A tryptophan on a loop, with isoleucines and charged side chains nearby, was the most distinctive residue of this site on the aliphatic sulfonates import ATP-binding protein SsuB from Eubacteriales. Its partner was a helical minibinder of 94 residues. All structures and binding effects were computed, not measured, and may be mistaken.

Target sequence: MNIRIRNLSKSYGKEEIFKNFNIEFHDDKINCIIGRSGCGKSTLLNIIAKLTEVQSGEISGISLKDISYVFQEDRLIEWITVKENLEIALKGYFDKTIINEKVDEVLKLVGIYDIKNKYPNALSGGMRQRVNIARAFGKPSKVILMDEPFKSLDYKLKYTIIDEFKNLLEKEKRMVILVTHDLDEAIYFRGNIFVLKNKPAEIAGVFNENLDKCKDKILEIM

Starting binder: MSKQEKVVKLVKRVLRPQFEELLEAYDKIEDEEEAIEYGKTLDKPSEEYMKKSGLEPTEDTIEMTDLLMRVIRGAGAYYSLEEVKEALRELIEN

The two are predicted to dock like this:
């Protein structure tokens, strides 16, 4: 499975975000997009998800129904419980005899099983984001888009969840496109790293091997 | 009962006829891309929905209506079409 973006142009008023931009994502490794704040990382994910219109360009290799999206700001349904948020998200994908088991499994994975009966308004921002990750990951989607998904997690929980996420992807393959500002996080995934720079955005580098040795070079071009 | 639960119950009760209309519209939509286009037509000030049903505008009811409509108009994009339909069913059933 490959997602290809060709000749993409996107502006907000006079501000050009992308101009004739090209990128291709593969499902062989986790795809991490890094760059400075405001360089178009989130805009790119929104374009892939068809949440934002573009002036020109083509996107191929995806079906909208196969996408799960972990937004930087959560999109929880505020008037139902955490458990119900997951049940509703999974209802169209699993037999109702196993939905509760799947919900419990995902909540335990992200360390929030004990709050399953709380409403989203009762949660810290970090807990809300963990529910958001669980909601997206629990779906058997072919593509997961993630916008700063670990930003609100403390250091220990962050890398614990990253390790479990990597293990799950080994068992159940998905295309992942992840945006982060944290280079150590991106290197830890041992995936493809795309460095975005400038306005309009361009690919300053692509790194997919010997990432530990590439850190200084990546920092130079960021 | 929490403050949020009280406000949600009030907004659910007063706006129910509009939620029923929205669910009926989404039930005729089978395509996530069509749901996105329909959702764009719902991007109106919350006060417009509240005024139509006679819901008194307070800081809490405006905020809750904003949250509800953000979910409802997000079908096909932020939420699957089926997720939004289920959320609407929950709103209607109390």
């Amino acid at each position: 499975m490959n997602i290809r973006i060709r000749n993409l142009s996107k502006s907000y008023g006079k501000e050009e975000i992308f101009k004739n931009f090209n990128i291709e994502f593969h499902d062989d490794k986790i795809n991490c997009i890094i760059g400075r704040s405001g360089c178009g990382k989130s805009t790119l994910l929104n374009i892939i998800a068809k949440l934002t219109e573009v002036q020109s360009g083509e996107i191929s290799g995806i079906s909208l129904k196969d996408i799960s999206y972990v937004f930087q700001e959560d999109r929880l349904i505020e008037w139902i419980t955490v458990k119900e948020n997951l049940e509703i998200a999974l209802k169209g994908y699993f037999d109702k005899t196993i939905i509760n088991e799947k919900v419990d499994e995902v909540l335990k994975l992200v360390g929030i099983y004990d709050i399953k009966n709380k409403y989203p308004n009762a949660l810290s921002g970090g807990m809300r984001q963990r529910v958001n990750i669980a909601r997206a990951f629990g779906k058997p989607s072919k593509v997961i888009l993630m916008d700063e998904p670990f930003k609100s997690l403390d250091y220990k929980l962050k890398y614990t969840i990253i390790d479990e996420f990597k293990n799950l992807l080994e068992k159940e393959k998905r295309m992942v496109i992840l945006v982060t500002h944290d280079l150590d996080e991106a290197i830890y995934f041992r995936g493809n790293i795309f460095v975005l720079k400038n306005k309009p955005a361009e690919i300053a580098g692509v790194f997919n091997e010997n990432l530990d040795k590439c850190k200084d070079k990546i920092l130079e071009i960021m | 009962m929490s403050k949020q639960e009280k406000v949600v119950k009030l907004v659910k009760r007063v706006l129910r006829p509009q939620f029923e209309e929205l669910l009926e519209a989404y039930d005729k939509i089978e395509d996530e891309e069509e749901a996105i286009e329909y959702g764009k037509t719902l991007d109106k000030p919350s006060e417009e929905y509240m005024k139509k049903s006679g819901l008194e505008p307070t800081e809490d009811t405006i905020e809750m209506t904003d949250l509800l409509m953000r979910v409802i108009r997000g079908a096909g994009a932020y939420y699957s079409l089926e997720e939004v339909k289920e959320a609407l069913r929950e709103l209607i059933e109390n």

Each design altered the reference, the best binder so far, which at first was the starting sequence.

The first change, E32W in helix 2, replaced a glutamate that lay against the target's Leu64. With it, the binder was predicted to bind worse. No reliable bound arrangement emerged, so contacts could not explain the loss.

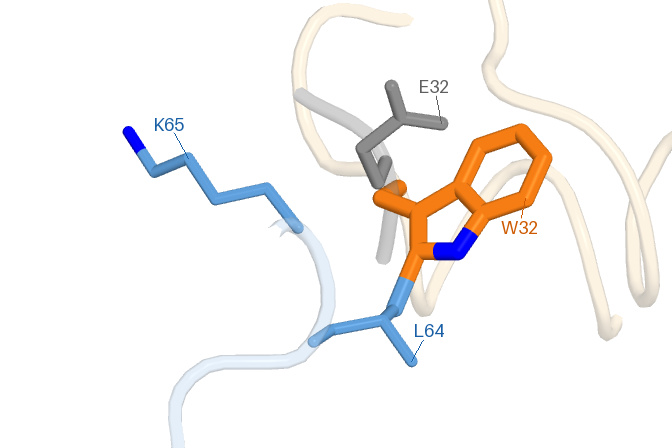
E32W near the target's Leu64 and Lys65, with the old side chain gray, the new one orange and target residues blue. Only one of the repeated predictions is pictured each time, with dashes for its possible hydrogen bonds; the text follows the consensus of the predictions, so the two can differ.

E5A shortened a helix 1 glutamate that rested on the target's Tyr119. Against the reference, it was predicted to bind about equally well. Alanine made no lasting contact, and elsewhere the binder's Glu37 no longer sat near the like charge of the target's Glu53. The tyrosine contact probably contributed little, and Glu5 stayed.

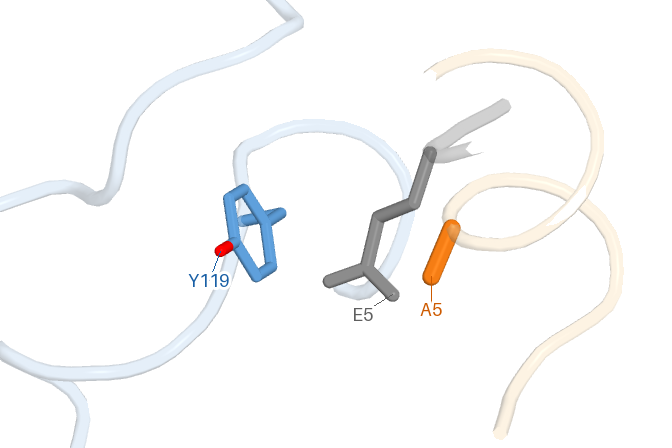
E5A beside the target's Tyr119.

The next design paired E33Q in helix 2 with E86W in helix 5. Glu33 had grazed the target's Lys50, while Glu86 touched its Ile88 and formed a salt bridge with its Lys91. The predicted effect on binding was unfavorable. The complex could not be modelled with confidence; losing the bridge was a plausible cause, though neither change was tested alone.

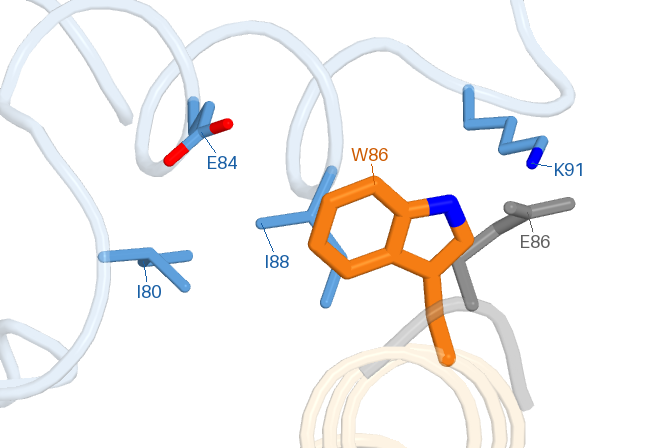
E86W among the target's Ile80, Glu84, Ile88 and Lys91.

E90R reversed the charge of a helix 5 residue that leaned on the target's Ile80. This change was expected to make the binder bind better. Arginine kept that contact, reached the target's Ile88 and formed salt bridges with its Glu84 and Glu87, so a positive charge probably suited this acidic stretch of helix. The binder's Ala87 also gained a backbone hydrogen bond to the target's Trp79, while its Gln4, Val8 and Glu86 gave up some contact. This design became the reference.

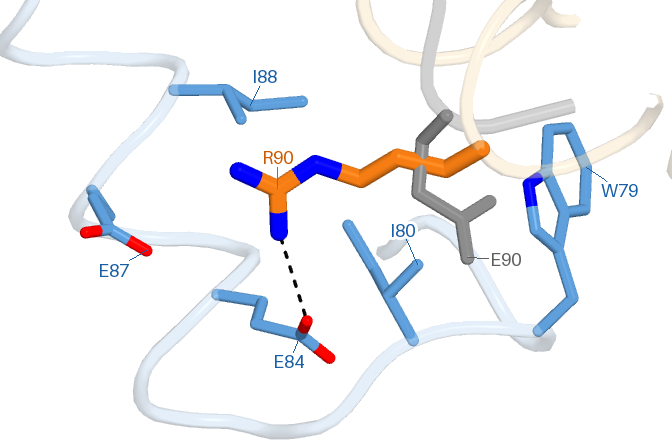
E90R with the target's Trp79, Ile80, Glu84, Glu87 and Ile88.

R90L then exchanged that bridging arginine for leucine. Relative to the reference, predicted binding was weaker. The binder's placement became uncertain, suggesting that a shorter, nonpolar side chain could not substitute for the charge pairing, despite the neighboring target isoleucines.

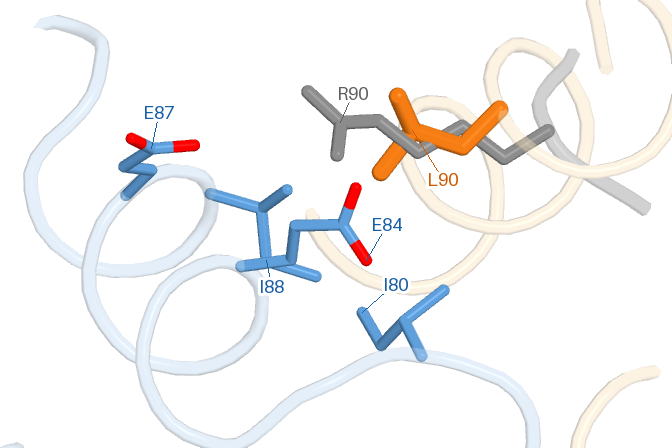
R90L facing the target's Ile80, Glu84, Glu87 and Ile88.

V84T altered a helix 5 valine that had no persistent contact with the target. Its computed effect on binding was essentially neutral. Threonine, similar in shape but more polar, made no such contact either, which probably explained the tolerance. The reference kept Val84.

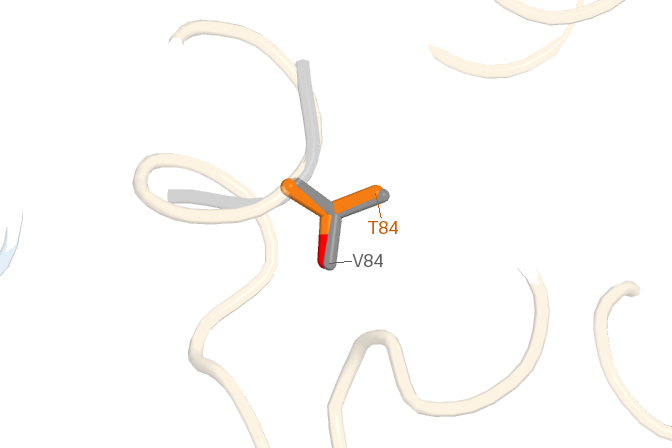
V84T, with no target residue close enough to be drawn.

E83Y and A87F came together in helix 5. Glu83 had touched the target's Ile88 and Ala89 and paired with its Arg135; Ala87 had sat against its Trp79, hydrogen bonding through the backbone. With both changes, the binder was predicted to bind far worse. No dependable complex was obtained. Lost charge pairing or crowding by either ring could have been responsible.

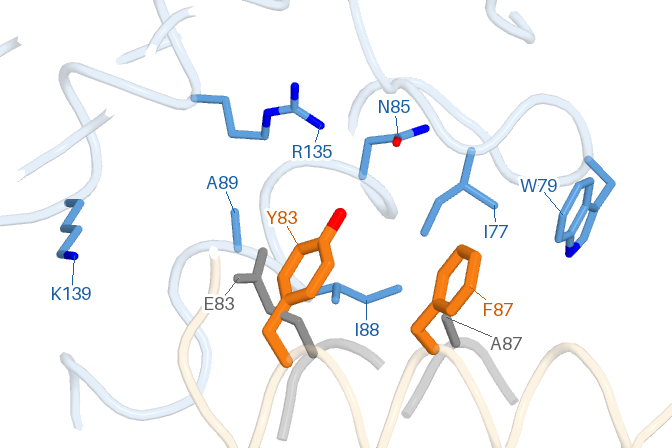
E83Y and A87F near the target's Trp79, Ile88, Ala89, Arg135 and Lys139.

L68I swapped a helix 4 leucine, in contact with the target's Trp79, for its isomer. Compared with the reference, it was predicted to bind far better. Isoleucine touched the same tryptophan, so the contacts did not explain the gain. Branching nearer the backbone may have fitted the ring more snugly. Ile68 was carried forward with Arg90.

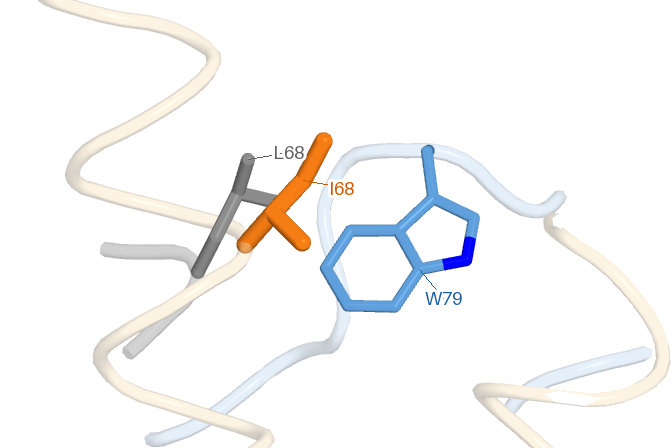
L68I beside the target's Trp79.

L91I made the same swap in helix 5, where Leu91 also met the target's Trp79. The modelled effect on binding was unfavorable. Again the contact persisted and offered no explanation. The preferred branching apparently depended on where a side chain sat around the ring.

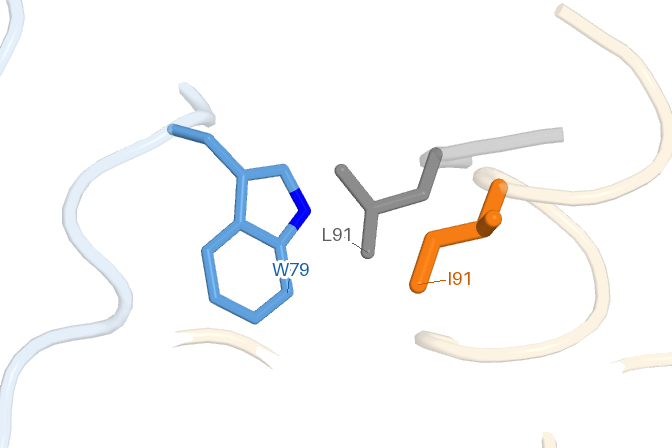
L91I beside the target's Trp79.

I68V trimmed the isoleucine on the target's Trp79, and the accompanying E83R reversed a charge then paired with the target's Arg135 and Lys139. Together they were expected to make binding far weaker. The binder could not be placed reliably. Repulsion between Arg83 and those basic residues was a likely cause, although the smaller valine may have contributed.

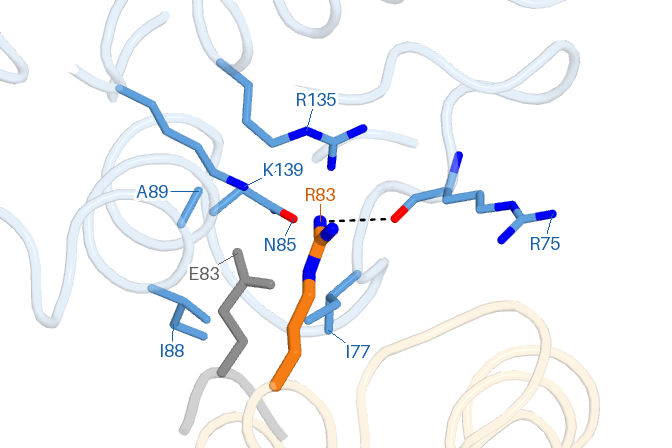
E83R near the target's Arg75, Ile88, Ala89, Arg135 and Lys139.

Another helix 5 design combined E83F with R89P. Glu83 held the same salt bridges, whereas Arg89 lay near a like charge, the target's Lys91. Against the reference, predicted binding was far worse. No trustworthy arrangement was found. Phenylalanine cannot form salt bridges and proline tends to break helices, so either could have outweighed any relief of repulsion.

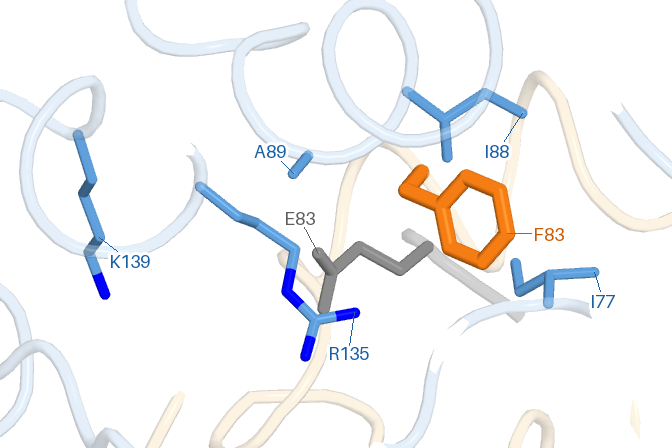
E83F near the target's Ile77, Ile88, Ala89, Arg135 and Lys139.

Y79A removed the ring of a binder loop tyrosine that lay along the target's Arg75 and hydrogen bonded to its backbone. The predicted effect was strongly unfavorable. Alanine kept no stable contact, and the binder's Glu83 lost its bridge to the target's Arg135. A new backbone hydrogen bond between the binder's Arg70 and the target's Arg75 apparently could not replace what the ring and hydroxyl had supplied.

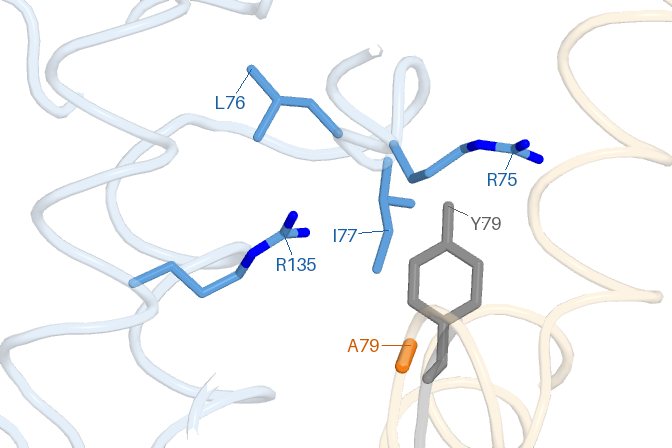
Y79A with the target's Arg75, Leu76, Ile77 and Arg135.

Q4F in helix 1 was combined with A87V in helix 5. Gln4 had hydrogen bonded to the target's Asn121, and Ala87 by then only brushed its Ile77, Trp79 and Ile88. With this pair, the binder was predicted to bind better. Phe4 settled against the target's Trp79 and Tyr119, and Val87 against its Trp79 and Ile88. The binder's Leu67 also reached the tryptophan, and its Glu5 hydrogen bonded to Tyr119. Added nonpolar burial probably outweighed the losses, including the bridge from Glu83 to the target's Arg135, but neither change could be credited alone. Both entered the reference.

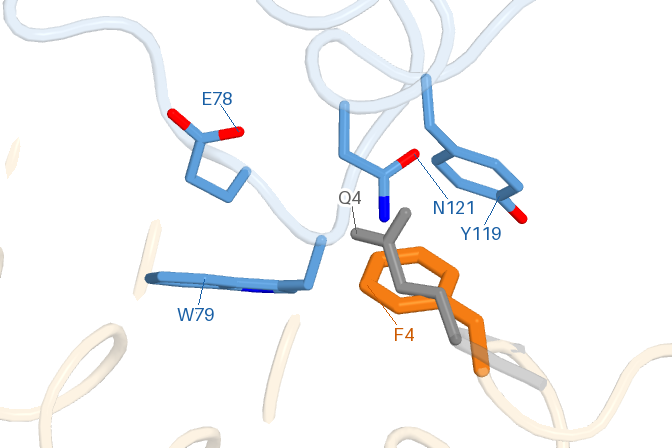
Q4F among the target's Glu78, Trp79, Tyr119 and Asn121.

Y78F and V87I followed. The binder's loop residue Tyr78 had touched the target's Phe71 and Arg75, hydrogen bonding to the latter, while Val87 met its Trp79 and Ile88. Relative to the reference, computed binding was worse. Phe78 kept the packing without the hydrogen bond, and Ile87 additionally reached the target's Ile77. The missing hydroxyl, crowding at position 87, or both may have been to blame.

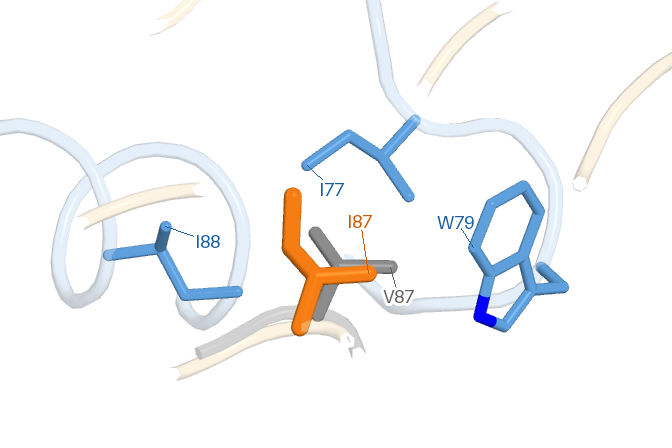
V87I among the target's Ile77, Trp79 and Ile88.

V71A shrank a helix 4 valine nestled against the target's Ile77 and Trp79. Its predicted effect on binding was unfavorable. Alanine reached only the tryptophan, probably leaving a poorer fit even though the binder's Tyr79 now met Ile77.

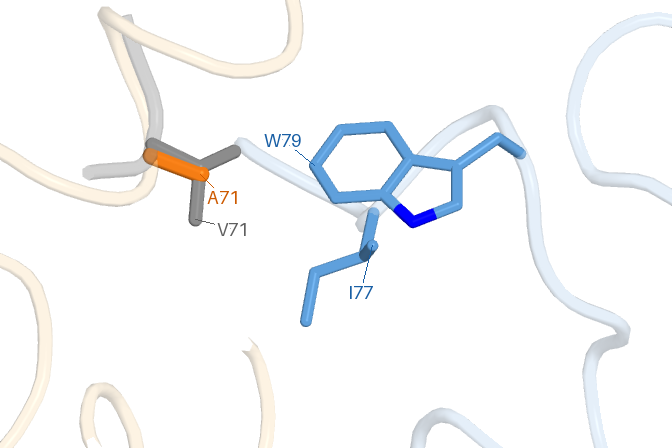
V71A beside the target's Ile77 and Trp79.

V71Y instead enlarged the valine that touched those same residues. With tyrosine there, the binder was expected to bind far worse. Both contacts remained, so they gave no clear reason. Taken with alanine, the result suggested a space suited to a medium-sized nonpolar group.

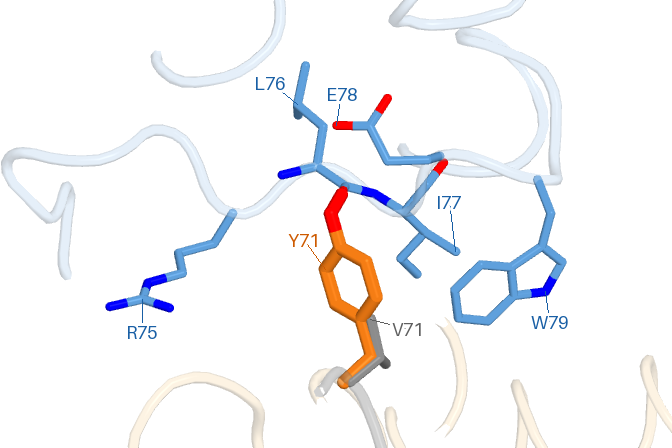
V71Y along the target's Arg75, Leu76, Ile77, Glu78 and Trp79.

The best design overall carried Q4F, L68I, A87V and E90R. It was predicted to bind far better than the start, and its interface was modelled with confidence.

Final binder: MSKFEKVVKLVKRVLRPQFEELLEAYDKIEDEEEAIEYGKTLDKPSEEYMKKSGLEPTEDTIEMTDLIMRVIRGAGAYYSLEEVKEVLRRLIEN

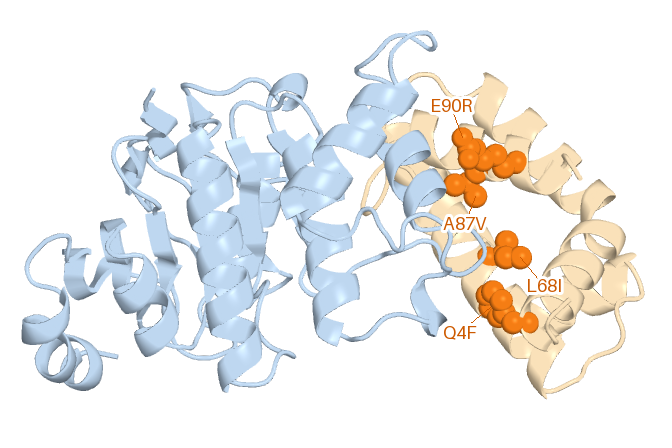
The final complex, with the target pale blue, the binder pale orange and the side chains that differ from the start as orange spheres.

The predictions favored a closely fitted nonpolar shell around the target's Trp79, built from the binder's Phe4, Val8, Leu67, Ile68, Val71, Val87 and Leu91. Shape mattered within it: isoleucine was preferred at 68, leucine at 91 and valine at 71, while Phe4 and Val87 were supported only as a pair. Around that shell, they favored the binder's loop tyrosines 78 and 79 hydrogen bonding to the target's Arg75, with firmer evidence for 79. They also favored complementary charges: the binder's Arg90 facing the target's Glu84 and Glu87, and its Glu83 and Glu86 facing the target's Lys139 and Lys91, although those two binder glutamates were never changed in isolation. On these predictions, the things to avoid were removing or reversing the paired charges, stripping the loop tyrosines, and underfilling or overfilling the space beside the tryptophan.